Engineer: The target is the sporulation protein YqfC from a Clostridiales bacterium, and the binder is a nanobody.

Target sequence: MNKKNDLKKDISDAFEIPKEIVLDMPFISLRGNNEAVVENYKGIIEYSSEKIRINTTIGILKFTGSKLAIKCIDLNNIIIIGCISQMEFL

Starting nanobody: QVQLQESGGGLVQPGGSLRLSCAASGSLFDFILMGWYRQAPGKQRELVAAIIGETNYVYADSVKGRFTISRDNAKNTVYLQMNSLKPEDTAVYYCTAQDKETVRNYWGQGTQVTVSS

Co-folded model of the target and the binder:
């Protein structure tokens, strides 16, 4: 499945990606290097002030940095704050 | 197999307090997350409070300053102290835990909290 389409383009390209797949894919938003919002996460694998790993349908999402914390969490969303130096999929 | 057992719910007047407890039993006791969600009639289940790792505490804005979550790792038990209760806090409260190694989520059966005069 090609998951390179972003949410803004889904309306114009709706016939190429089924809605269920788009809704299950993680959506990641950054505000500077101090806040990350991860929508559609599947669980927390690791938490420390230097490293946070989050399970998603497309792989393990890893944040590296300092003073990292989870500010908010609900069933589908997680908000990470702190000084984020690296974000990668493993 | 992990089982979560809640206790401490009940009927209380506005301004009152309750303390919820949730004990985890089974062969697995290493949880990355323990916490509480609640669901009022006709509403979606929402976070109340959670402890992530040993040091990260999260509260819903609606309960900050009134509710306190705590955890006893030796007993694999999570507590929710609920003070200054309001009618809007009326809901079924569910304990949840996420296993660190399997990433599995476990839920309790729920305990009713009713805040009414």

Numbering runs sequentially along each chain, not by an antibody scheme. Where is the site?

Analyst: It is a largely hydrophobic patch on the target's strands, around Gly43 to Tyr47 and Ile70 to Ile73, plus loop residues Asp74 and Leu75. The nanobody's CDR1 and CDR3 meet the target near Ile44, CDR2 covers Tyr47 and Ile70, and the framework lies against Ile73 through Leu75. All structures and binding effects here come from computer prediction, not experiment.

Engineer: What does glycine in place of Lys100, in CDR3, do?

Analyst: The mutant ranks better and becomes the incumbent. The lysine only grazes target Ile45, while glycine lightly touches both Ile44 and Ile45. Nearby, binder Ile32 gains contact with target Glu46. Shedding a long, charged side chain may let the loop settle against this nonpolar strand.

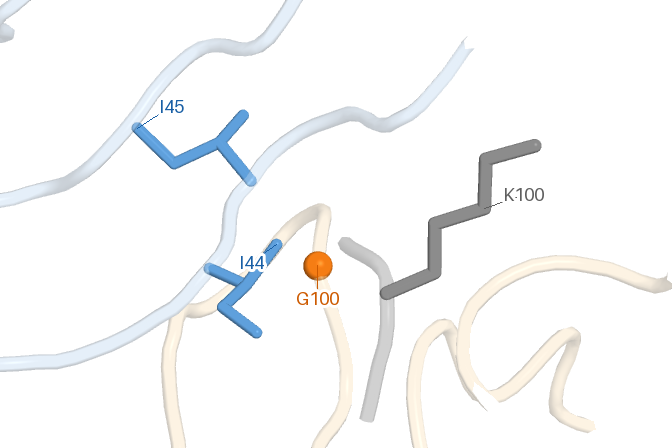
Glycine in place of Lys100 near target Ile44 and Ile45, with the old side chain gray, the new residue orange and the target blue. Throughout, dashed lines are the polar contacts of just the one model drawn; the description keeps to bonds found in a majority of the models.

Engineer: And prolines in place of both Ile52 in CDR2 and Gln98 in CDR3?

Analyst: That ranks far worse, with no dependable binding pose. Ile52 bridges target Ile44, Tyr47, Ile70 and Ile73, while Gln98 hydrogen-bonds to the Ile44 backbone. Proline has less reach and constrains the chain, so either mutation could be responsible.

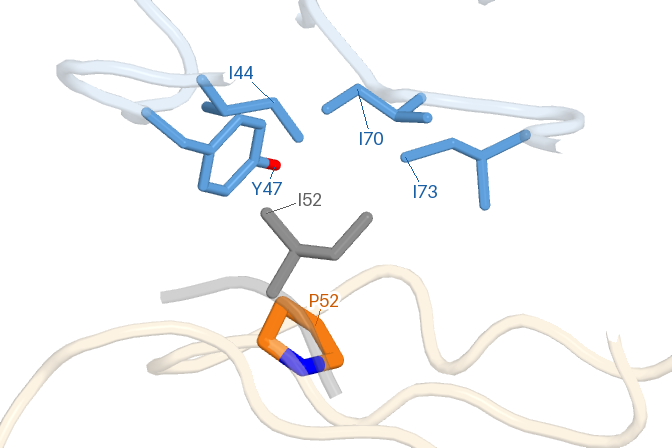
Proline in place of Ile52, overlaid on the earlier pose, with target Ile44, Tyr47, Ile70 and Ile73.

Engineer: How about glutamine in place of Asn56, in CDR2?

Analyst: It ranks far worse, and its placement is uncertain. Asn56 nestles against target Tyr47 and Ile70, hydrogen-bonding to the tyrosine and to the Ile70 backbone. Glutamine keeps the amide, but its extra carbon probably puts that group out of position.

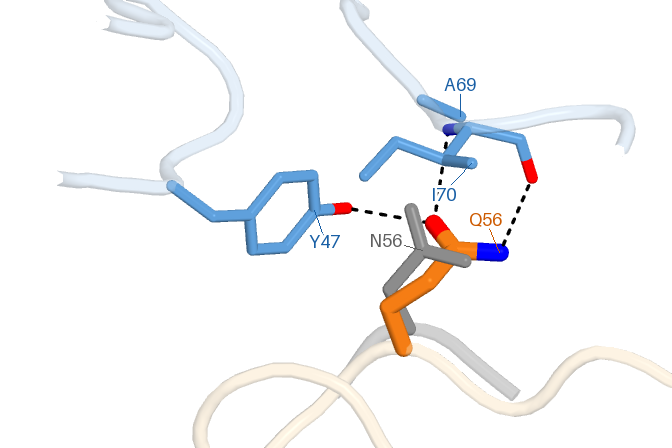
Glutamine in place of Asn56, beside target Tyr47, Ala69 and Ile70.

Engineer: What about aspartate in place of Asn56, with isoleucine in place of Val58, also in CDR2?

Analyst: The pair ranks far worse. Aspartate holds on to target Tyr47 but loses both the packing and the backbone bond with Ile70. Ile58 touches Ile70 as valine does, and binder Ile32 picks up Tyr47. The losses point toward the aspartate, without isolating it.

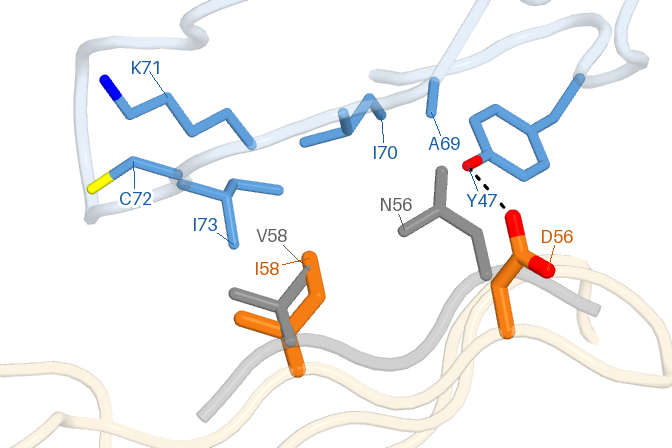
Aspartate in place of Asn56 and isoleucine in place of Val58, near target Tyr47 and Ile70 through Ile73.

Engineer: Suppose we take arginine in place of Gly53 in CDR2, leucine in place of Val58 and leucine in place of Gly100?

Analyst: This mutant ranks far worse and finds no reliable pose. Gly53 skims target Tyr47, Val58 rests on Ile70, and Gly100 lies by Ile44 and Ile45. Every mutation adds bulk, so crowding is plausible at any of them.

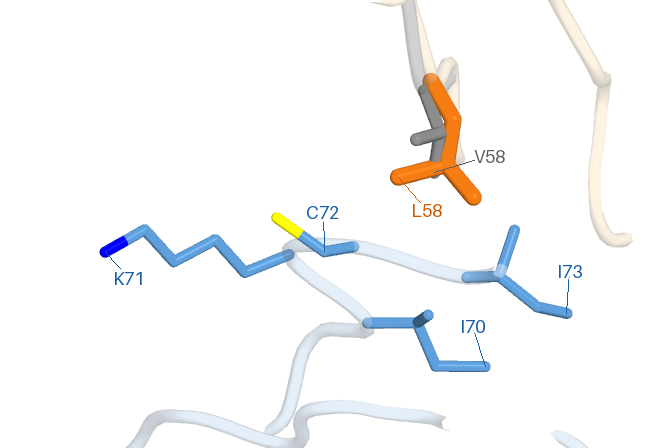
Leucine in place of Val58, overlaid on the earlier pose, with target Ile70 through Ile73.

Engineer: What happens with serine in place of Asn56?

Analyst: Far worse is how it ranks, with no trustworthy pose. Serine can form hydrogen bonds, but it is probably too short to link target Tyr47 and the Ile70 backbone as asparagine does.

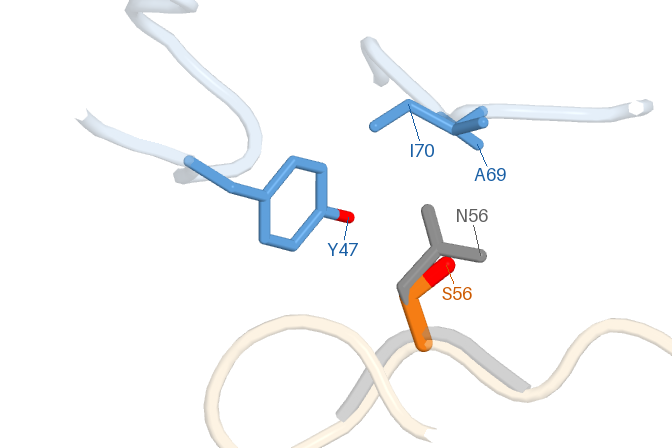
Serine in place of Asn56, overlaid on the earlier pose, with target Tyr47, Ala69 and Ile70.

Engineer: And arginine in place of Ile32 in CDR1, with isoleucines in place of Val58 and of CDR3's Val103?

Analyst: Together they rank far worse, leaving the pose unresolved. In the incumbent, Ile32 lies against target Ile44 and Glu46, Val58 against Ile70, and Val103 against Ile45 and Asn55. Arginine might pair with Glu46, but it brings charge next to hydrophobic Ile44. Its share of the blame is unknown.

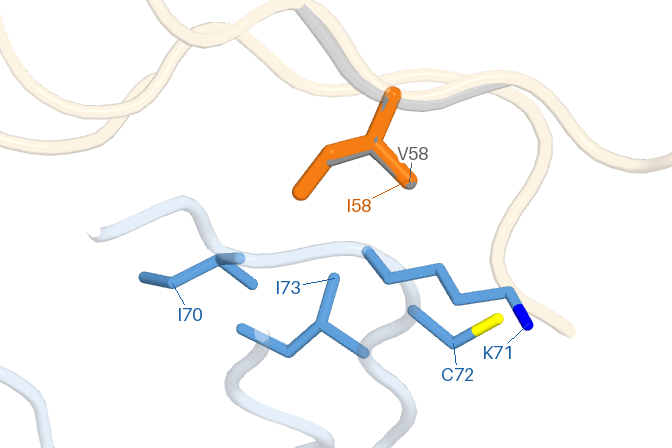
Isoleucine in place of Val58, overlaid on the earlier pose, with target Ile70 through Ile73.

Engineer: How does valine in place of Ile32 fare, alongside threonine in place of Gly100?

Analyst: The mutant ranks far worse, and the prediction cannot place it firmly. Valine shortens the side chain covering target Ile44 and Glu46, while threonine adds a branch where glycine sits near Ile44 and Ile45. Either might spoil the fit.

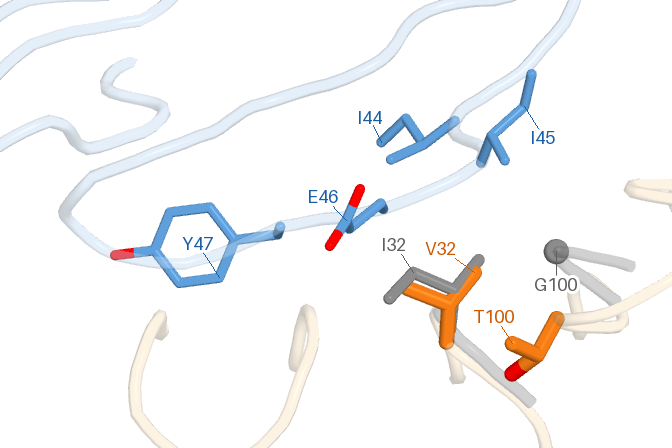
Valine in place of Ile32 and threonine in place of Gly100, overlaid on the earlier pose, with target Ile44 through Tyr47.

Engineer: What about aspartate in place of Asn56 by itself?

Analyst: It ranks far worse, with no convincing pose, so this mutation suffices without Ile58. Aspartate matches asparagine's size but is charged, and its side chain normally cannot donate a hydrogen bond. The spot between target Tyr47 and Ile70 seems to need a neutral amide of just the right length.

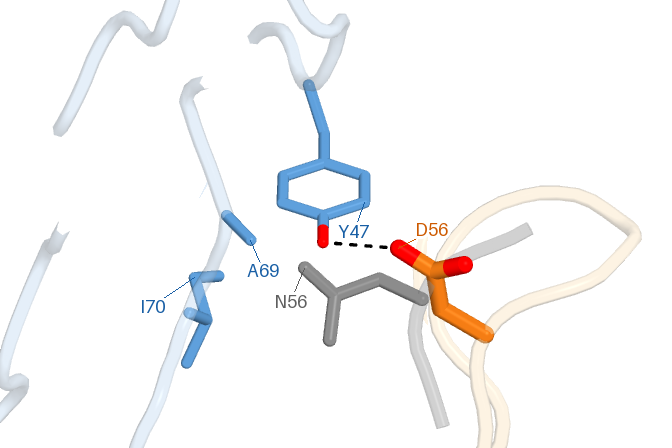
Aspartate in place of Asn56, beside target Tyr47, Ala69 and Ile70.

Engineer: And histidine in place of Gly53?

Analyst: That mutant ranks far worse and lacks a settled pose. Glycine only brushes target Tyr47, so a ring may not fit there, or CDR2 may need a backbone shape that glycine adopts most easily.

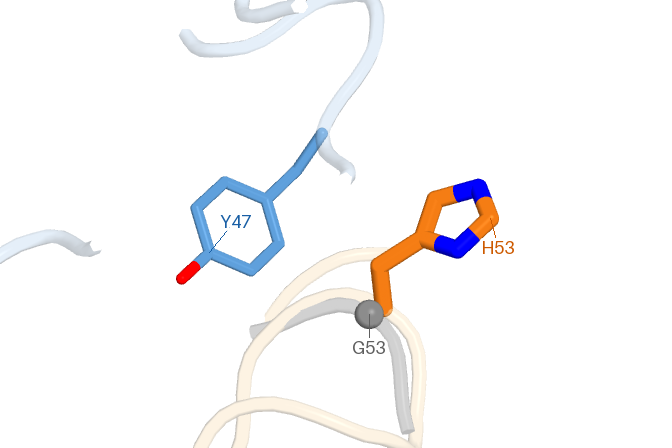
Histidine in place of Gly53, near target Tyr47.

Engineer: What of phenylalanine in place of Gly53, with alanine in place of Val103?

Analyst: These rank far worse, without a credible pose. Phenylalanine puts a ring by target Tyr47, as histidine does, and alanine trims the side chain touching Ile45 and Asn55. The histidine result makes position 53 the suspect, but does not clear the alanine.

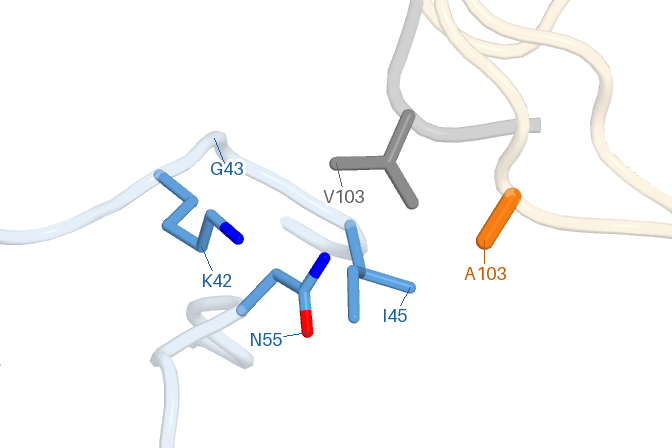
Alanine in place of Val103, with target Lys42, Gly43, Ile45 and Asn55.

Engineer: How about glutamate in place of Gln98 and glutamine in place of Val103?

Analyst: The mutant ranks better and takes over as the incumbent. Glu98 preserves the contact with target Gly43 and the bond to the Ile44 backbone. Gln103 trades valine's contact with Ile45 for Gly43, stays against Asn55, and adds hydrogen bonds to Asn55 and the Ile44 backbone. A longer, polar side chain seems to suit these exposed polar groups, though the two mutations share the credit.

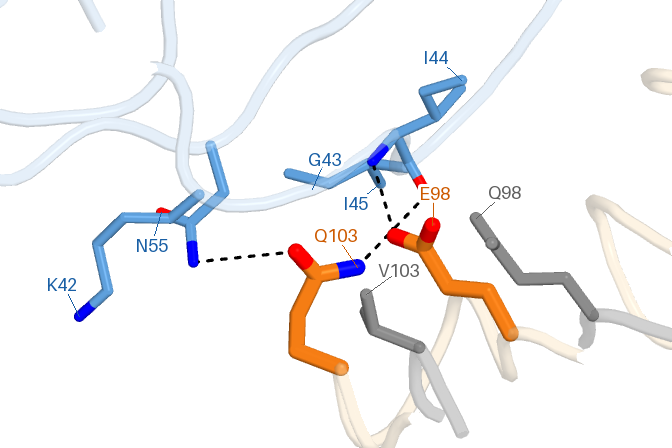
Glutamine in place of Val103 and glutamate in place of Gln98, with target Lys42 through Ile45 and Asn55.

Engineer: Now histidine in place of Asn56, isoleucine in place of Val58 and lysine in place of Gly100?

Analyst: The combination ranks far worse. Histidine keeps both hydrogen bonds but no longer packs against target Ile70. Ile58 reaches Ile73 as well as Ile70, and binder Glu98 gains contact with Ile44. Lys100 only grazes Ile45, and binder Gln103 loses its bond to the Ile44 backbone. The added contacts apparently cannot offset the losses.

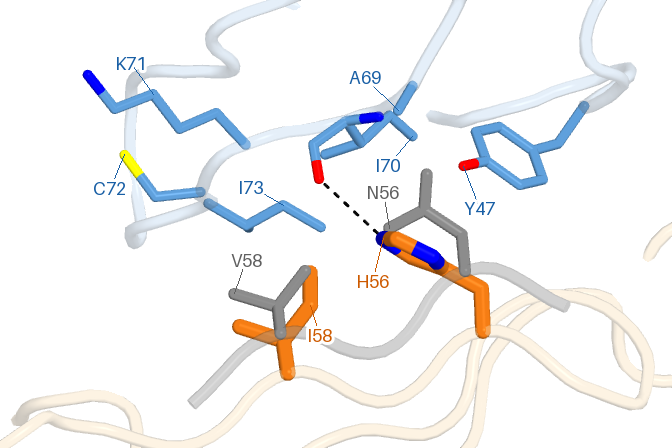
Histidine in place of Asn56 and isoleucine in place of Val58, near target Tyr47 and Ile70 through Ile73.

Engineer: What about arginine in place of Ile52, lysine in place of CDR2's Thr55 and tryptophan in place of Gln103?

Analyst: They rank far worse, and no clear pose emerges. Arginine brings charge to the hydrophobic cluster of target Ile44, Tyr47, Ile70 and Ile73. Lysine replaces a residue that just skims Tyr47, and tryptophan removes the amide bonding to Asn55 and the Ile44 backbone. Any could contribute.

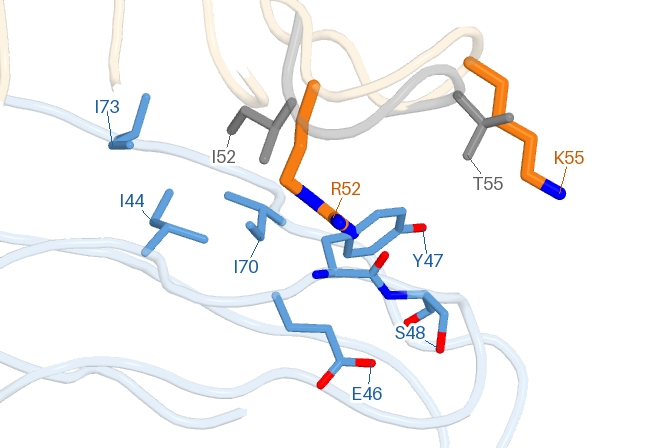
Arginine in place of Ile52 and lysine in place of Thr55, overlaid on the earlier pose, with target Ile44, Tyr47, Ile70 and Ile73.

Engineer: And lysine in place of Leu33 in CDR1, threonine in place of Val58 and asparagine in place of Gly100?

Analyst: This one ranks far worse, its pose in doubt. Leu33 lightly touches target Ile44 and Ile73, Val58 meets Ile70, and Gly100 borders Ile44 and Ile45. Each mutation sets a polar group beside isoleucines, which probably suits the surface poorly.

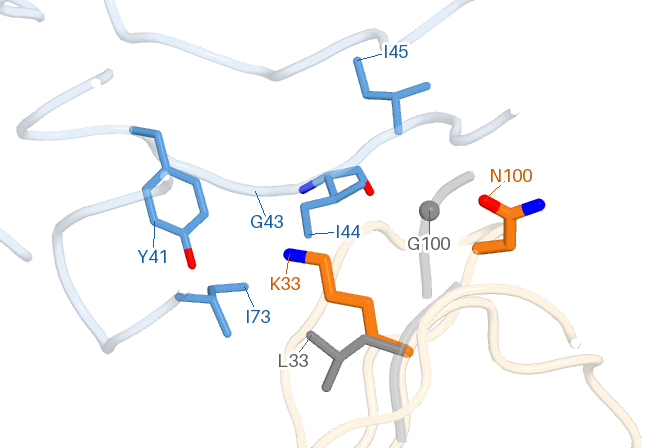
Asparagine in place of Gly100 and lysine in place of Leu33, overlaid on the earlier pose, with target Ile44, Ile45 and Ile73.

Engineer: What comes of isoleucine in place of Leu28 and serine in place of Phe29, both in CDR1, plus aspartate in place of Thr55?

Analyst: The mutant ranks better, making it the incumbent. Positions 28 and 29 have no lasting target contact before or after, and Asp55 brushes target Tyr47 just as threonine does. The contacts do not explain the gain.

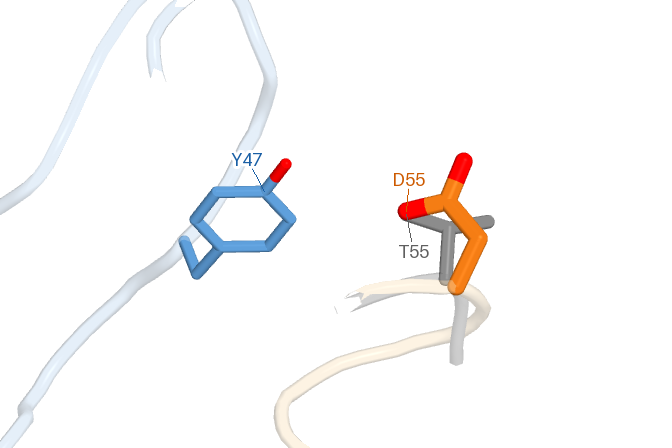
Aspartate in place of Thr55, near target Tyr47.

Engineer: How about aspartate in place of Glu54 in CDR2 and glutamine in place of Asn105 in CDR3?

Analyst: It ranks about level, so the incumbent stays. Neither original residue touches the target consistently. Asp54 remains clear of it and Gln105 just reaches target Leu75, which fits conservative changes at the rim mattering little.

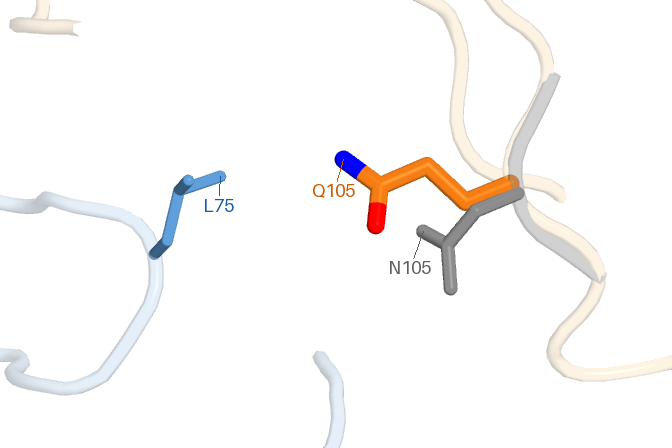
Glutamine in place of Asn105, near target Leu75.

Engineer: And leucine in place of Ile28, arginine in place of Gly100 and valine in place of Gln103?

Analyst: The trio ranks far worse. Position 28 stays off the target, and arginine merely grazes target Ile45. Valine keeps Gly43 but gives up Asn55 and both hydrogen bonds. Binder Ile32 loses target Glu46, although binder Glu98 gains Ile44. This largely undoes the contacts won earlier, which probably explains the drop.

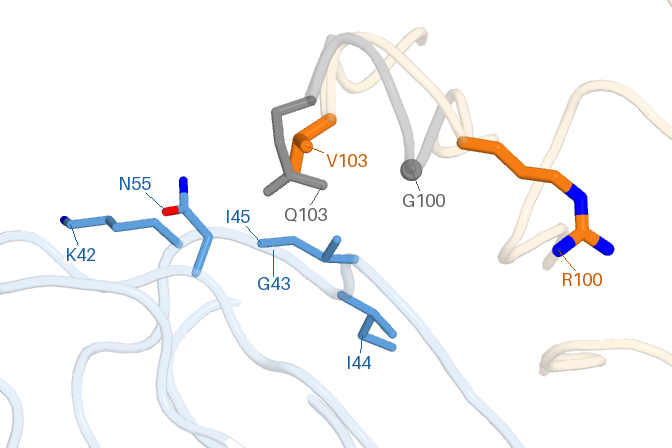
Valine in place of Gln103 and arginine in place of Gly100, with target Lys42 through Ile45 and Asn55.

Engineer: What about arginine in place of Gly100 with glutamate in place of Arg104, in CDR3?

Analyst: That ranks far worse, with no firm pose. Arg104 makes no regular target contact, so the bulky arginine replacing glycine beside target Ile44 and Ile45 is the likelier cause, though the charge reversal could disturb the loop.

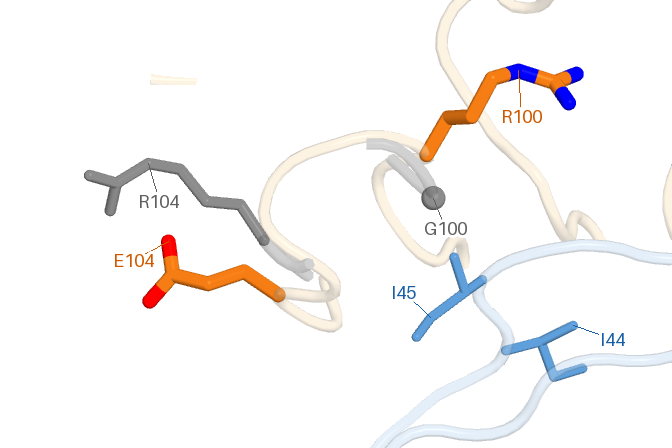
Arginine in place of Gly100 and glutamate in place of Arg104, with target Ile44 and Ile45.

Engineer: Which design is best overall?

Analyst: The incumbent carrying Ile28, Ser29, Asp55, Glu98, Gly100 and Gln103. It ranks far better than the start, and its predicted interface is confident.

Its sequence is: QVQLQESGGGLVQPGGSLRLSCAASGSISDFILMGWYRQAPGKQRELVAAIIGEDNYVYADSVKGRFTISRDNAKNTVYLQMNSLKPEDTAVYYCTAEDGETQRNYWGQGTQVTVSS

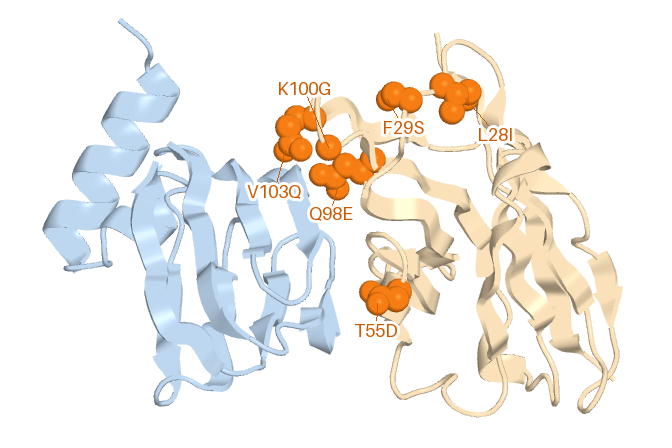
The whole final complex, with the target pale blue, the binder pale orange and side chains that differ from the start as orange spheres.

Engineer: So what does this target want from a binder?

Analyst: The predictions favor hydrophobic cover with well-placed hydrogen bonds. Binder Ile52 spans target Ile44, Tyr47, Ile70 and Ile73, flanked by Ile32 against Ile44 and Glu46, and Val58 against Ile70 and Cys72. Framework Tyr37, Leu47 and Trp107 cover the target from Ile73 to Leu75.

Binder position 56 favors asparagine, which in the best design touches target Tyr47 and Ile70 and bonds to the Ile70 backbone. Glutamine, serine and aspartate each rank far worse there alone. In CDR3, Glu98 and Gln103 both bond to the target's Ile44 backbone, and Gln103 also bonds to target Asn55.

The predictions also favor glycine at binder positions 53 and 100. They argue against bulk there, and against proline or charge at the hydrophobic contacts, though much of that evidence comes from combined mutations.